# Designing an antibody Fv against a DUF2187 domain protein

A tyrosine on a β-strand marks this site on the DUF2187 domain-containing protein from Loigolactobacillus, amid a mix of hydrophobic, polar and charged side chains. All structures and outcomes here are model predictions; none comes from an experiment.

Target sequence: MAQSNHTAPEENEQSRRFTAGDQVQITKEQGIPDCIGTITKKYVNSALVKLEAGGKITPKIMEEINGRYVVSYRHLQKVQSEPENA

Starting design: VH: EVQLVESGGGLVQPGGSLRLSCVASGLTLSSNPTSWVRQAPGKGLEWVSAITGYGDSTYYSDSVKGRFTISRDSSMNTLYLQMDSLRVEDTAVYFCARPRQAPSDDDDDDDLGKMYWGQGTLVTVSS VL: QSVVTQPPSVSAAPGQKVTISCSGGSFDDGDVMVSWYQQLPGTAPKLLIYDVNQRPSGIPDRFSGSKSGTSATLDITGLQTGDEADYYCGTYNLSKHVLVFGGGTKLTVL

Backbone model:
Amino acid sequence: MAQSNHTAPEENEQSRRFTAGDQVQITKEQGIPDCIGTITKKYVNSALVKLEAGGKITPKIMEEINGRYVVSYRHLQKVQSEPENA
Amino acid sequence: EVQLVESGGGLVQPGGSLRLSCVASGLTLSSNPTSWVRQAPGKGLEWVSAITGYGDSTYYSDSVKGRFTISRDSSMNTLYLQMDSLRVEDTAVYFCARPRQAPSDDDDDDDLGKMYWGQGTLVTVSS
Amino acid sequence: QSVVTQPPSVSAAPGQKVTISCSGGSFDDGDVMVSWYQQLPGTAPKLLIYDVNQRPSGIPDRFSGSKSGTSATLDITGLQTGDEADYYCGTYNLSKHVLVFGGGTKLTVL
């Protein structure tokens, strides 16, 4: 089993906005169309997001990326989040 | 198996044009940024141009800006570089190169950022 | 900065160790993925190290990589004459989609 070097990052202000398991809206990510997904892993300035199929996320796109894509926090917003520490 | 295969190189006079192709198999170009990189004889690797995933954003080094055009045909899984107004200084082997932005395995992300290269195609610009 | 710098050449005797640096960026950023390539004359670059310190199958453990601060490094121990080549670092930023290469380092084994 290959060892991963993508260890859990130090938190910063952008990273603290999100937690693994959050449902997020992706916008303005140049690698994929606007879509919704769920964060599965966090990096320093980005997160690995499992995408929801549908809309512009076609079965072809899902197949090409194995359902997951790395997205900058700047392109993420929580979906229908409760007002918490805004 | 992942393969990137460049073609379209050849001998051309200064001021001429060539179009390079890079055909991918075993990976997709449409969801990942892809670059052209060149190496002049006896010189190092020089980034030339890049195109991002599904966005149409294109980027060029100053040395080729205005003369070269990168494009992609996702239906053919092919990257192109249109080279116009060629100069002797453009003589090089041209490679396509592609990092991985989406992990290949559901449980493993150790191949993120892994770079795949083609074998290159030679462009010679000589009068 | 988006530019990374390598020394143009390094040399050492067989059996010795060399270190090749790739500097000028923020390499503590966990979004920056570093790769190292070996290029023998007349061939395409061959992947030696990806994801900072991962070796593909067939690459001996004499080749190792690391990153810290403003630099990434490739260490080659137990130098062999067959290690004479050009060595390049390449960096990819996952969040920005930015790919940057160093200018290469010529290794001479004396």

Binder residues are marked HC (heavy chain) or LC (light chain), and unmarked residues belong to the target. Numbering is sequential along each chain and follows no antibody scheme. Each round edits the best design so far and is compared with it.

## Round 1: LC H97→K

With LC H97→K in CDR-L3, the design is predicted to bind more tightly, and the edit is kept. The histidine rests against Y69, whereas the lysine forms a salt bridge with E29 and lies against Q30. HC A102 picks up contact with Y69. A long, positive side chain probably suits this position because it can reach the glutamate.

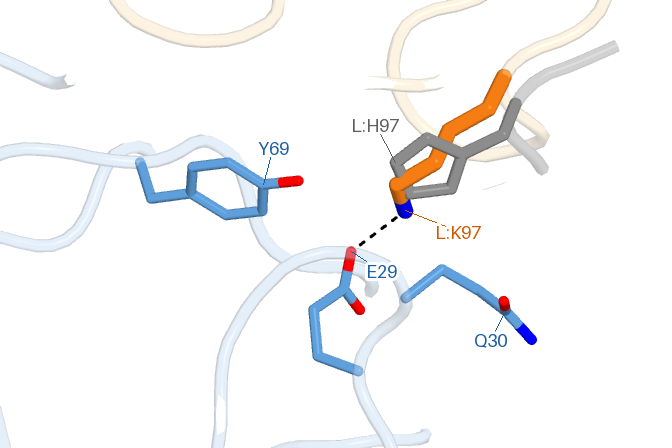
LC H97→K with E29, Q30 and Y69, showing the old side chain in gray, the new one in orange and target residues in blue. In every panel, a dashed line is a polar contact in that particular model; the description keeps to bonds found in a majority of the models.

## Round 2: HC R100→P, HC S104→G

The CDR-H3 pair HC R100→P and HC S104→G is far inferior by the score and is dropped. Beforehand, the arginine only grazes E64, and the serine's backbone hydrogen-bonds to N66. The variant cannot be placed reliably on the target. Proline restricts a backbone and glycine loosens it, so either might upset the loop's shape.

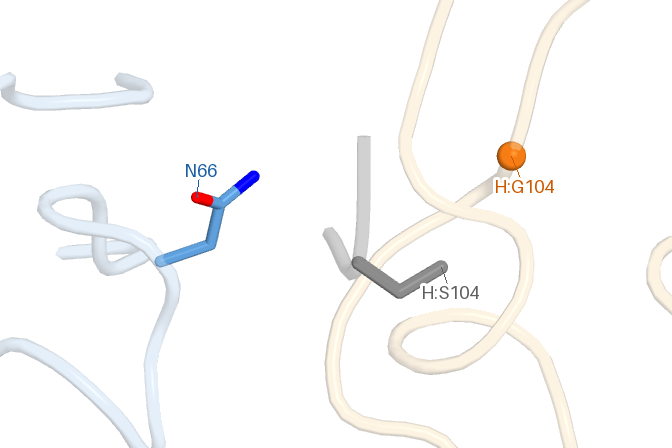
HC S104→G beside N66, with the variant laid onto the earlier design's pose.

## Round 3: HC L112→T

The modelled interface deteriorates with HC L112→T in CDR-H3, so leucine stays. It sits against Y43 and V70, which the shorter, more polar threonine scarcely reaches. The binder shifts, gaining salt bridges to K41 and R68 but losing hydrogen bonds to Y69 and V70. This patch seems to need a hydrophobic side chain of sufficient length.

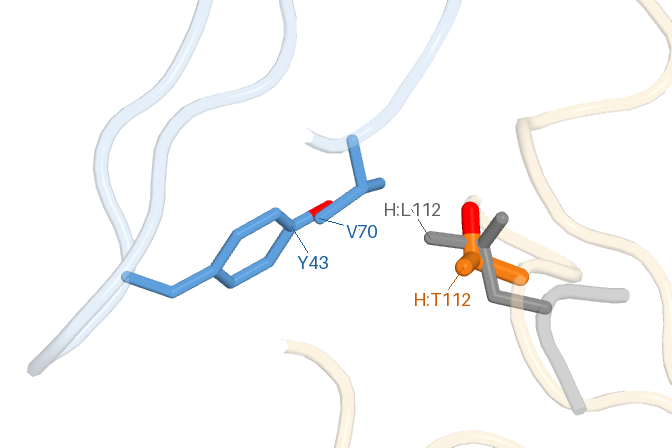
HC L112→T with Y43 and V70.

## Round 4: HC S31→A, HC G55→R, HC D106→G, LC K96→L

Together, HC S31→A, HC G55→R, HC D106→G and LC K96→L improve the modelled interface, and all four are carried forward. In CDR-H2, where glycine has no lasting contact, HC R55 lies along K28 and Q30, hydrogen-bonds to the backbone of E29 and Q30, and forms a salt bridge with D34.

In CDR-H1, HC A31 keeps its backbone bond to Y69 and joins HC S30 and HC N32 in new hydrogen bonds to E64. HC G106 gives up the aspartate's bond to N66 but retains a backbone bond to R68. Neither residue at LC 96 engages the target steadily. The arginine is a plausible contributor, though no edit here is tested alone.

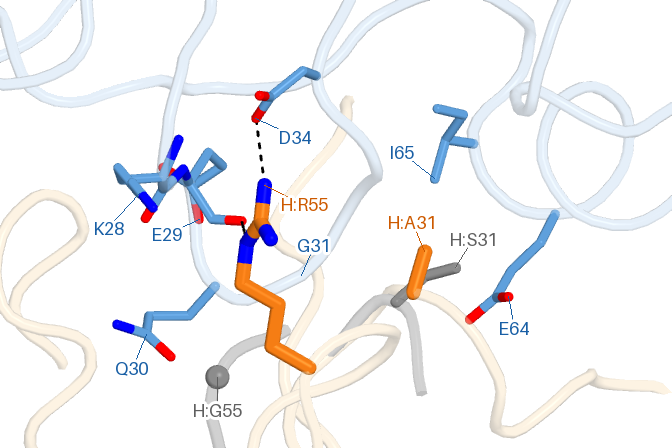
HC S31→A and HC G55→R with target residues including K28, E29, Q30, D34 and E64.

## Round 5: LC M33→T, LC N53→V

Combining LC M33→T in CDR-L1 with LC N53→V in CDR-L2 is superior by the score, and both are kept. Methionine leans on H6, which threonine only brushes, while LC 53 is in marginal contact with N5 before and after. These local changes do not explain the gain. It may be indirect, since HC D107 now hydrogen-bonds to T40 and meets L48.

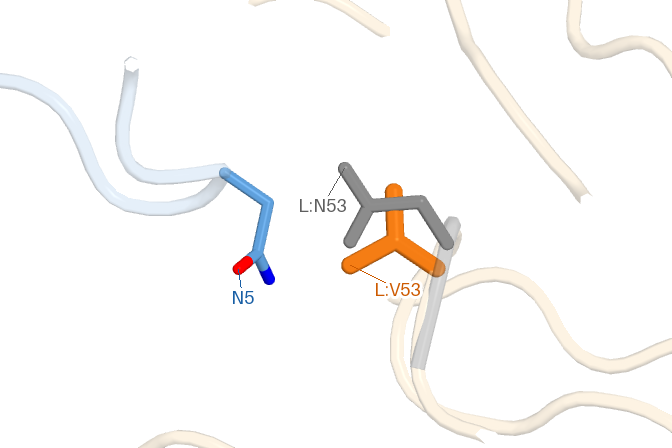
LC N53→V beside N5.

## Round 6: LC S95→W

LC S95→W in CDR-L3 gives a design predicted to bind more weakly, and it is set aside. Serine hydrogen-bonds to S72 and the backbone of N45. Tryptophan covers N45, S72 and R74 but makes neither bond, and the salt bridge from HC R98 to E64 also goes. On this polar patch, bulk appears a poor substitute for a well-placed hydroxyl.

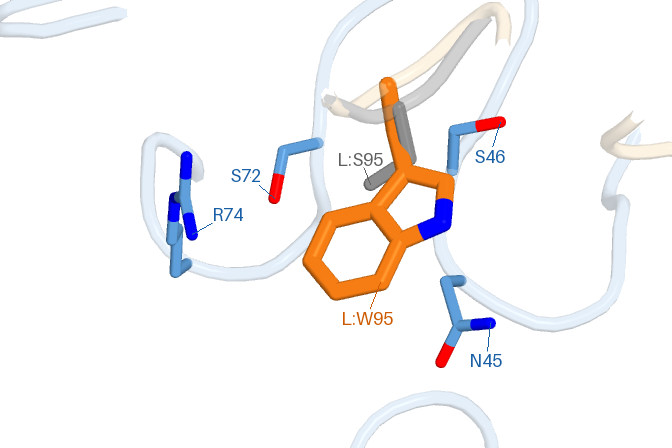
LC S95→W with N45, S46, S72 and R74.

## Round 7: LC D51→T

After LC D51→T in CDR-L2, the modelled interface improves, and the edit is adopted. The aspartate hydrogen-bonds to N5 and H6, while threonine has no persistent partner. Elsewhere, HC G106 gains a backbone bond to R68, and LC D31 a bond to the backbone of S46. Releasing these residues near the target's N-terminus may let the binder settle better onto the strands.

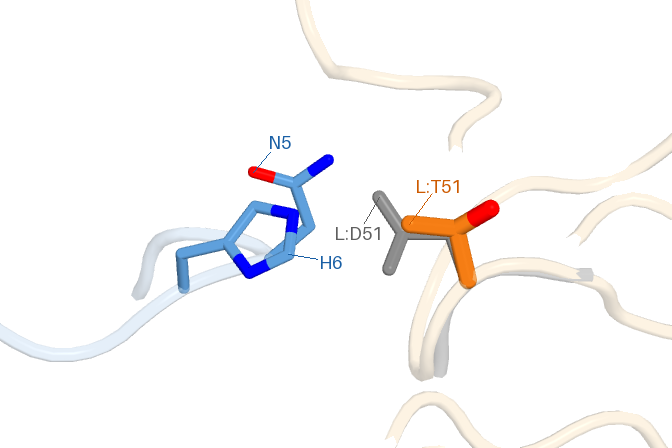
LC D51→T with N5 and H6.

## Round 8: HC Q101→L, HC G106→D

The variant carrying HC Q101→L and HC G106→D in CDR-H3 is predicted to bind much more weakly and is discarded. Leucine preserves the contact with Y69 and the backbone pairing with V70, but cannot make glutamine's side-chain hydrogen bond to the V70 backbone. The restored aspartate forms a salt bridge with R68, while neighbouring HC D107 loses its hold on T40 and its bond to K41. Either edit could be responsible.

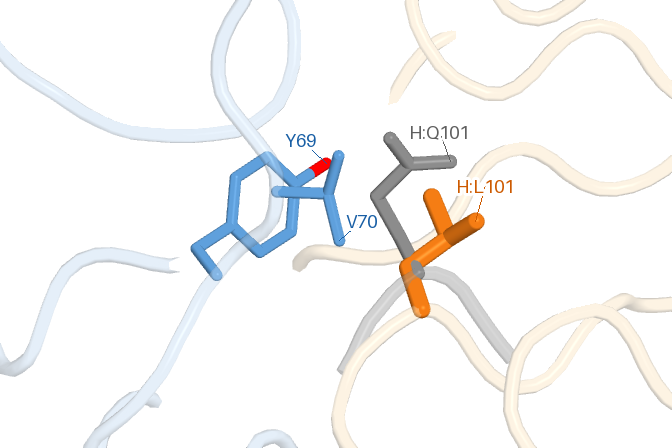
HC Q101→L with Y69 and V70.

## Round 9: HC P103→V

By the score, HC P103→V in CDR-H3 is far inferior, so proline remains. Its ring rests on L48, whereas valine merely skims R68. The bonds from HC Q101 to V70 and from HC S104 to N66 disappear too, suggesting that proline's rigidity holds its neighbours in position.

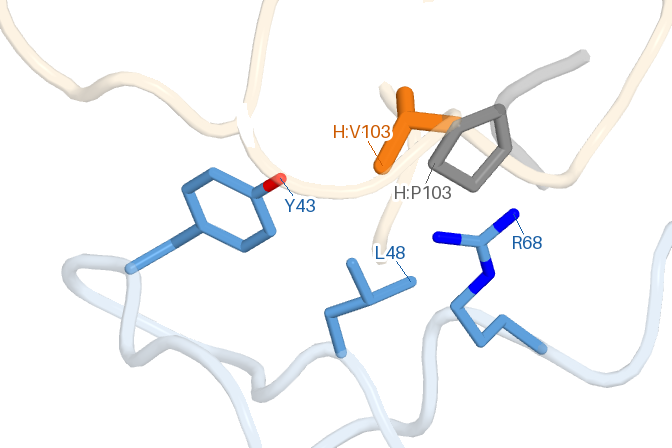
HC P103→V with Y43, L48 and R68.

## Round 10: HC S30→D, HC D109→P, HC L112→F, LC D31→S

With HC S30→D, HC D109→P, HC L112→F and LC D31→S, the modelled interface deteriorates, and none is retained. HC D30 gains a salt bridge with K60 but brings negative charge close to E64. HC P109 forfeits a salt bridge with K41 and a hydrogen bond to Y43, and HC F112 keeps V70 but loses Y43. LC S31 abandons the aspartate's hydrogen bonds to V44, N45 and S46. The binder also shifts, and the cost cannot be assigned to any single edit.

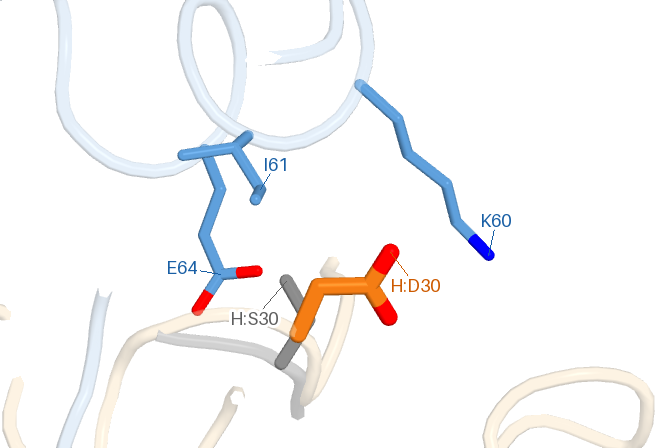
HC S30→D with K60, I61 and E64.

## Round 11: HC A31→G, HC N32→R, HC Y54→L, HC R55→F

The combination of HC A31→G, HC N32→R, HC Y54→L and HC R55→F is far inferior by the score and is rejected. Before the edits, the CDR-H1 pair hydrogen-bonds to E64, HC Y54 lies on I32 and P33, and HC R55 pairs with D34. The variant has no dependable modelled placement, so its contacts are unknown. Disturbing both loops at once probably removes too much support.

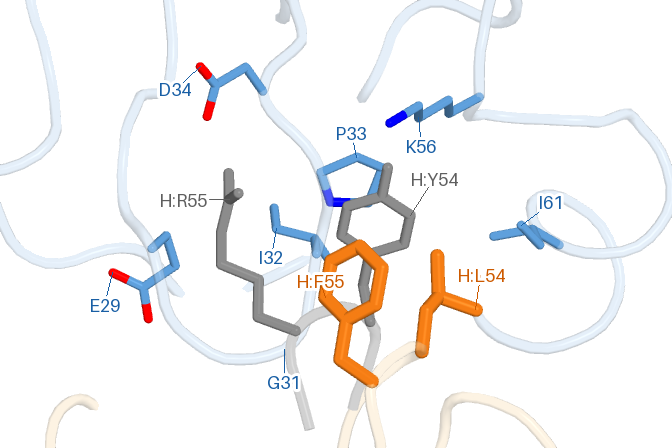
HC Y54→L and HC R55→F with target residues including E29, G31, I32, P33 and D34.

## Round 12: HC G53→S, HC D110→Y

HC G53→S in CDR-H2 and HC D110→Y in CDR-H3 leave the design predicted to bind much more weakly, so neither stays. Serine loses glycine's faint contact with Q30 and G31, and HC 110 has no stable partner in either form. Elsewhere, HC T28 loses contact with E64, HC A31 its bond to Y69, and HC Y54 its bond to G31. The direct contacts explain little; altered loop shape is one possibility.

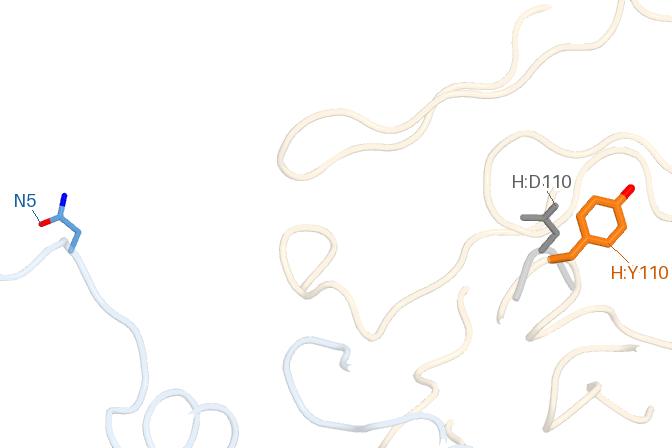
HC D110→Y with N5.

## Round 13: HC A102→F, HC L112→A

Under HC A102→F and HC L112→A, both in CDR-H3, the modelled interface deteriorates sharply, and the pair is dropped. Phenylalanine keeps contact with R68 but trades I65 for L48, while HC A112 leaves Y43 and V70. The binder moves, HC Q101 loses its bonds to V70, and HC P103 comes off L48. Crowding at one position and a gap at the other may both contribute.

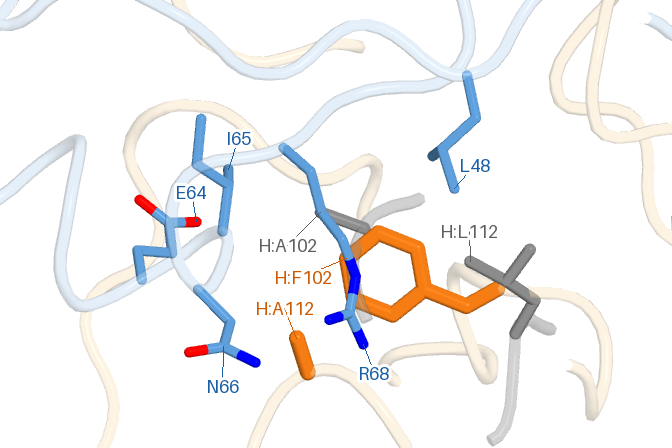
HC A102→F and HC L112→A with L48, E64, I65, N66 and R68, the old binder laid onto the new pose.

## Round 14: HC Q101→M

On its own, HC Q101→M in CDR-H3 is far inferior by the score, and glutamine is retained. Like leucine in round 8, methionine keeps the Y69 contact and the backbone pairing with V70 but lacks the side-chain hydrogen bond. In both variants LC K97 bonds to the V70 backbone without rescuing the design. The shared loss points to glutamine's amide as the important feature.

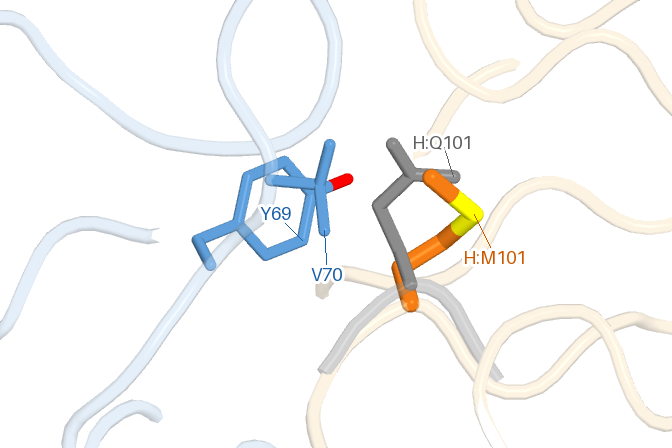
HC Q101→M with Y69 and V70.

## Round 15: LC L96→I

LC L96→I in CDR-L3 leaves the score essentially unchanged and is not carried forward. Both isomers only graze R74, consistent with a peripheral position where branching matters little.

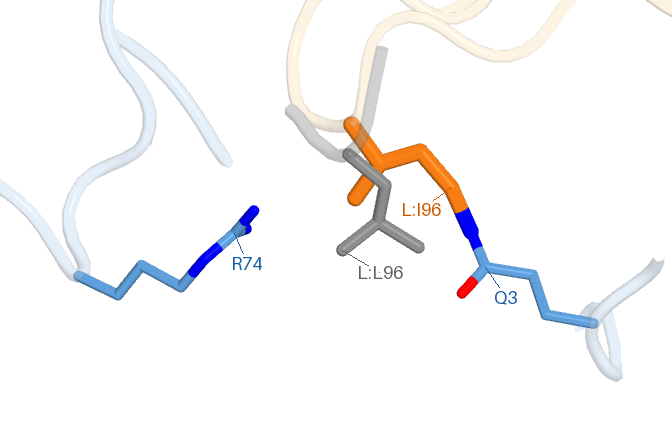
LC L96→I with Q3 and R74.

## Round 16: HC T52→Q

With HC T52→Q in CDR-H2, the design is predicted to bind far more weakly, so threonine stays. Threonine sits against Q30, which glutamine hardly contacts despite its length. HC R55 also leaves K28, and HC S30 loses its backbone bond to E64. The larger side chain may disturb the fit of both loops.

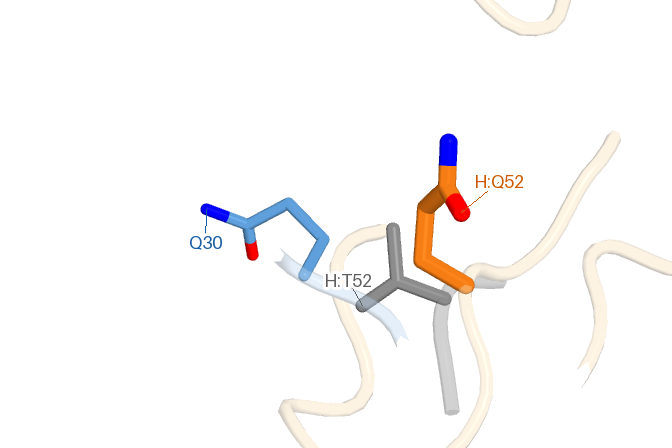
HC T52→Q beside Q30.

## The final design

The best design overall comes from round 7 and is far superior to the start by the score, with a confidently predicted interface. It carries HC S31→A, HC G55→R, HC D106→G, LC M33→T, LC D51→T, LC N53→V, LC K96→L and LC H97→K.

Final design: VH: EVQLVESGGGLVQPGGSLRLSCVASGLTLSANPTSWVRQAPGKGLEWVSAITGYRDSTYYSDSVKGRFTISRDSSMNTLYLQMDSLRVEDTAVYFCARPRQAPSDGDDDDDLGKMYWGQGTLVTVSS VL: QSVVTQPPSVSAAPGQKVTISCSGGSFDDGDVTVSWYQQLPGTAPKLLIYTVVQRPSGIPDRFSGSKSGTSATLDITGLQTGDEADYYCGTYNLSLKVLVFGGGTKLTVL

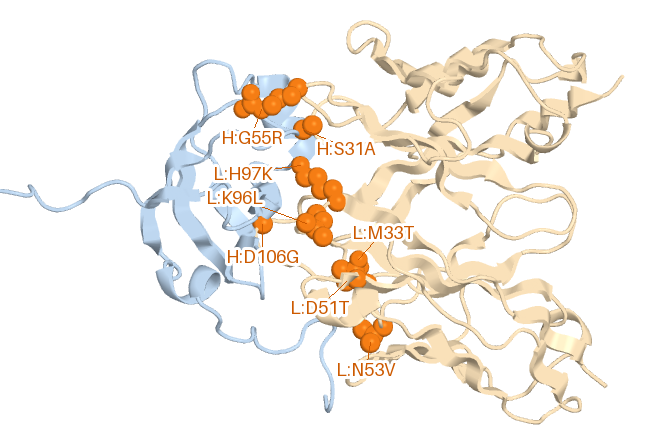
The whole final complex, with the target pale blue, the binder pale orange and side chains that differ from the start as orange spheres.

## What this target wants from a binder

The predictions favor a CDR-H3 fitted closely to the target's strands: glutamine at HC 101 to bond with the V70 backbone, proline at HC 103 on L48, and leucine at HC 112 on Y43 and V70. Single edits also support a compact threonine at HC 52 against Q30, serine at LC 95 for N45 and S72, lysine at LC 97 for E29, and threonine over aspartate at LC 51.

Other preferences rest on grouped edits or modelled contacts and are less certain. They include tyrosine at HC 54 on I32 and P33, arginine at HC 55 for D34, a small residue at HC 102, and CDR-H1 hydrogen-bond donors around E64. Aspartates at HC 107 and HC 109 pair with R68 and K41, while one at LC 31 holds the backbone from V44 to S46.

The predictions argue against hydrophobic replacements for the HC 101 amide, shortening HC 112, adding bulk at HC 52 or LC 95, and removing the HC 103 proline. A new salt bridge is no guarantee of improvement, as several inferior variants gain one while losing hydrogen bonds to the strands.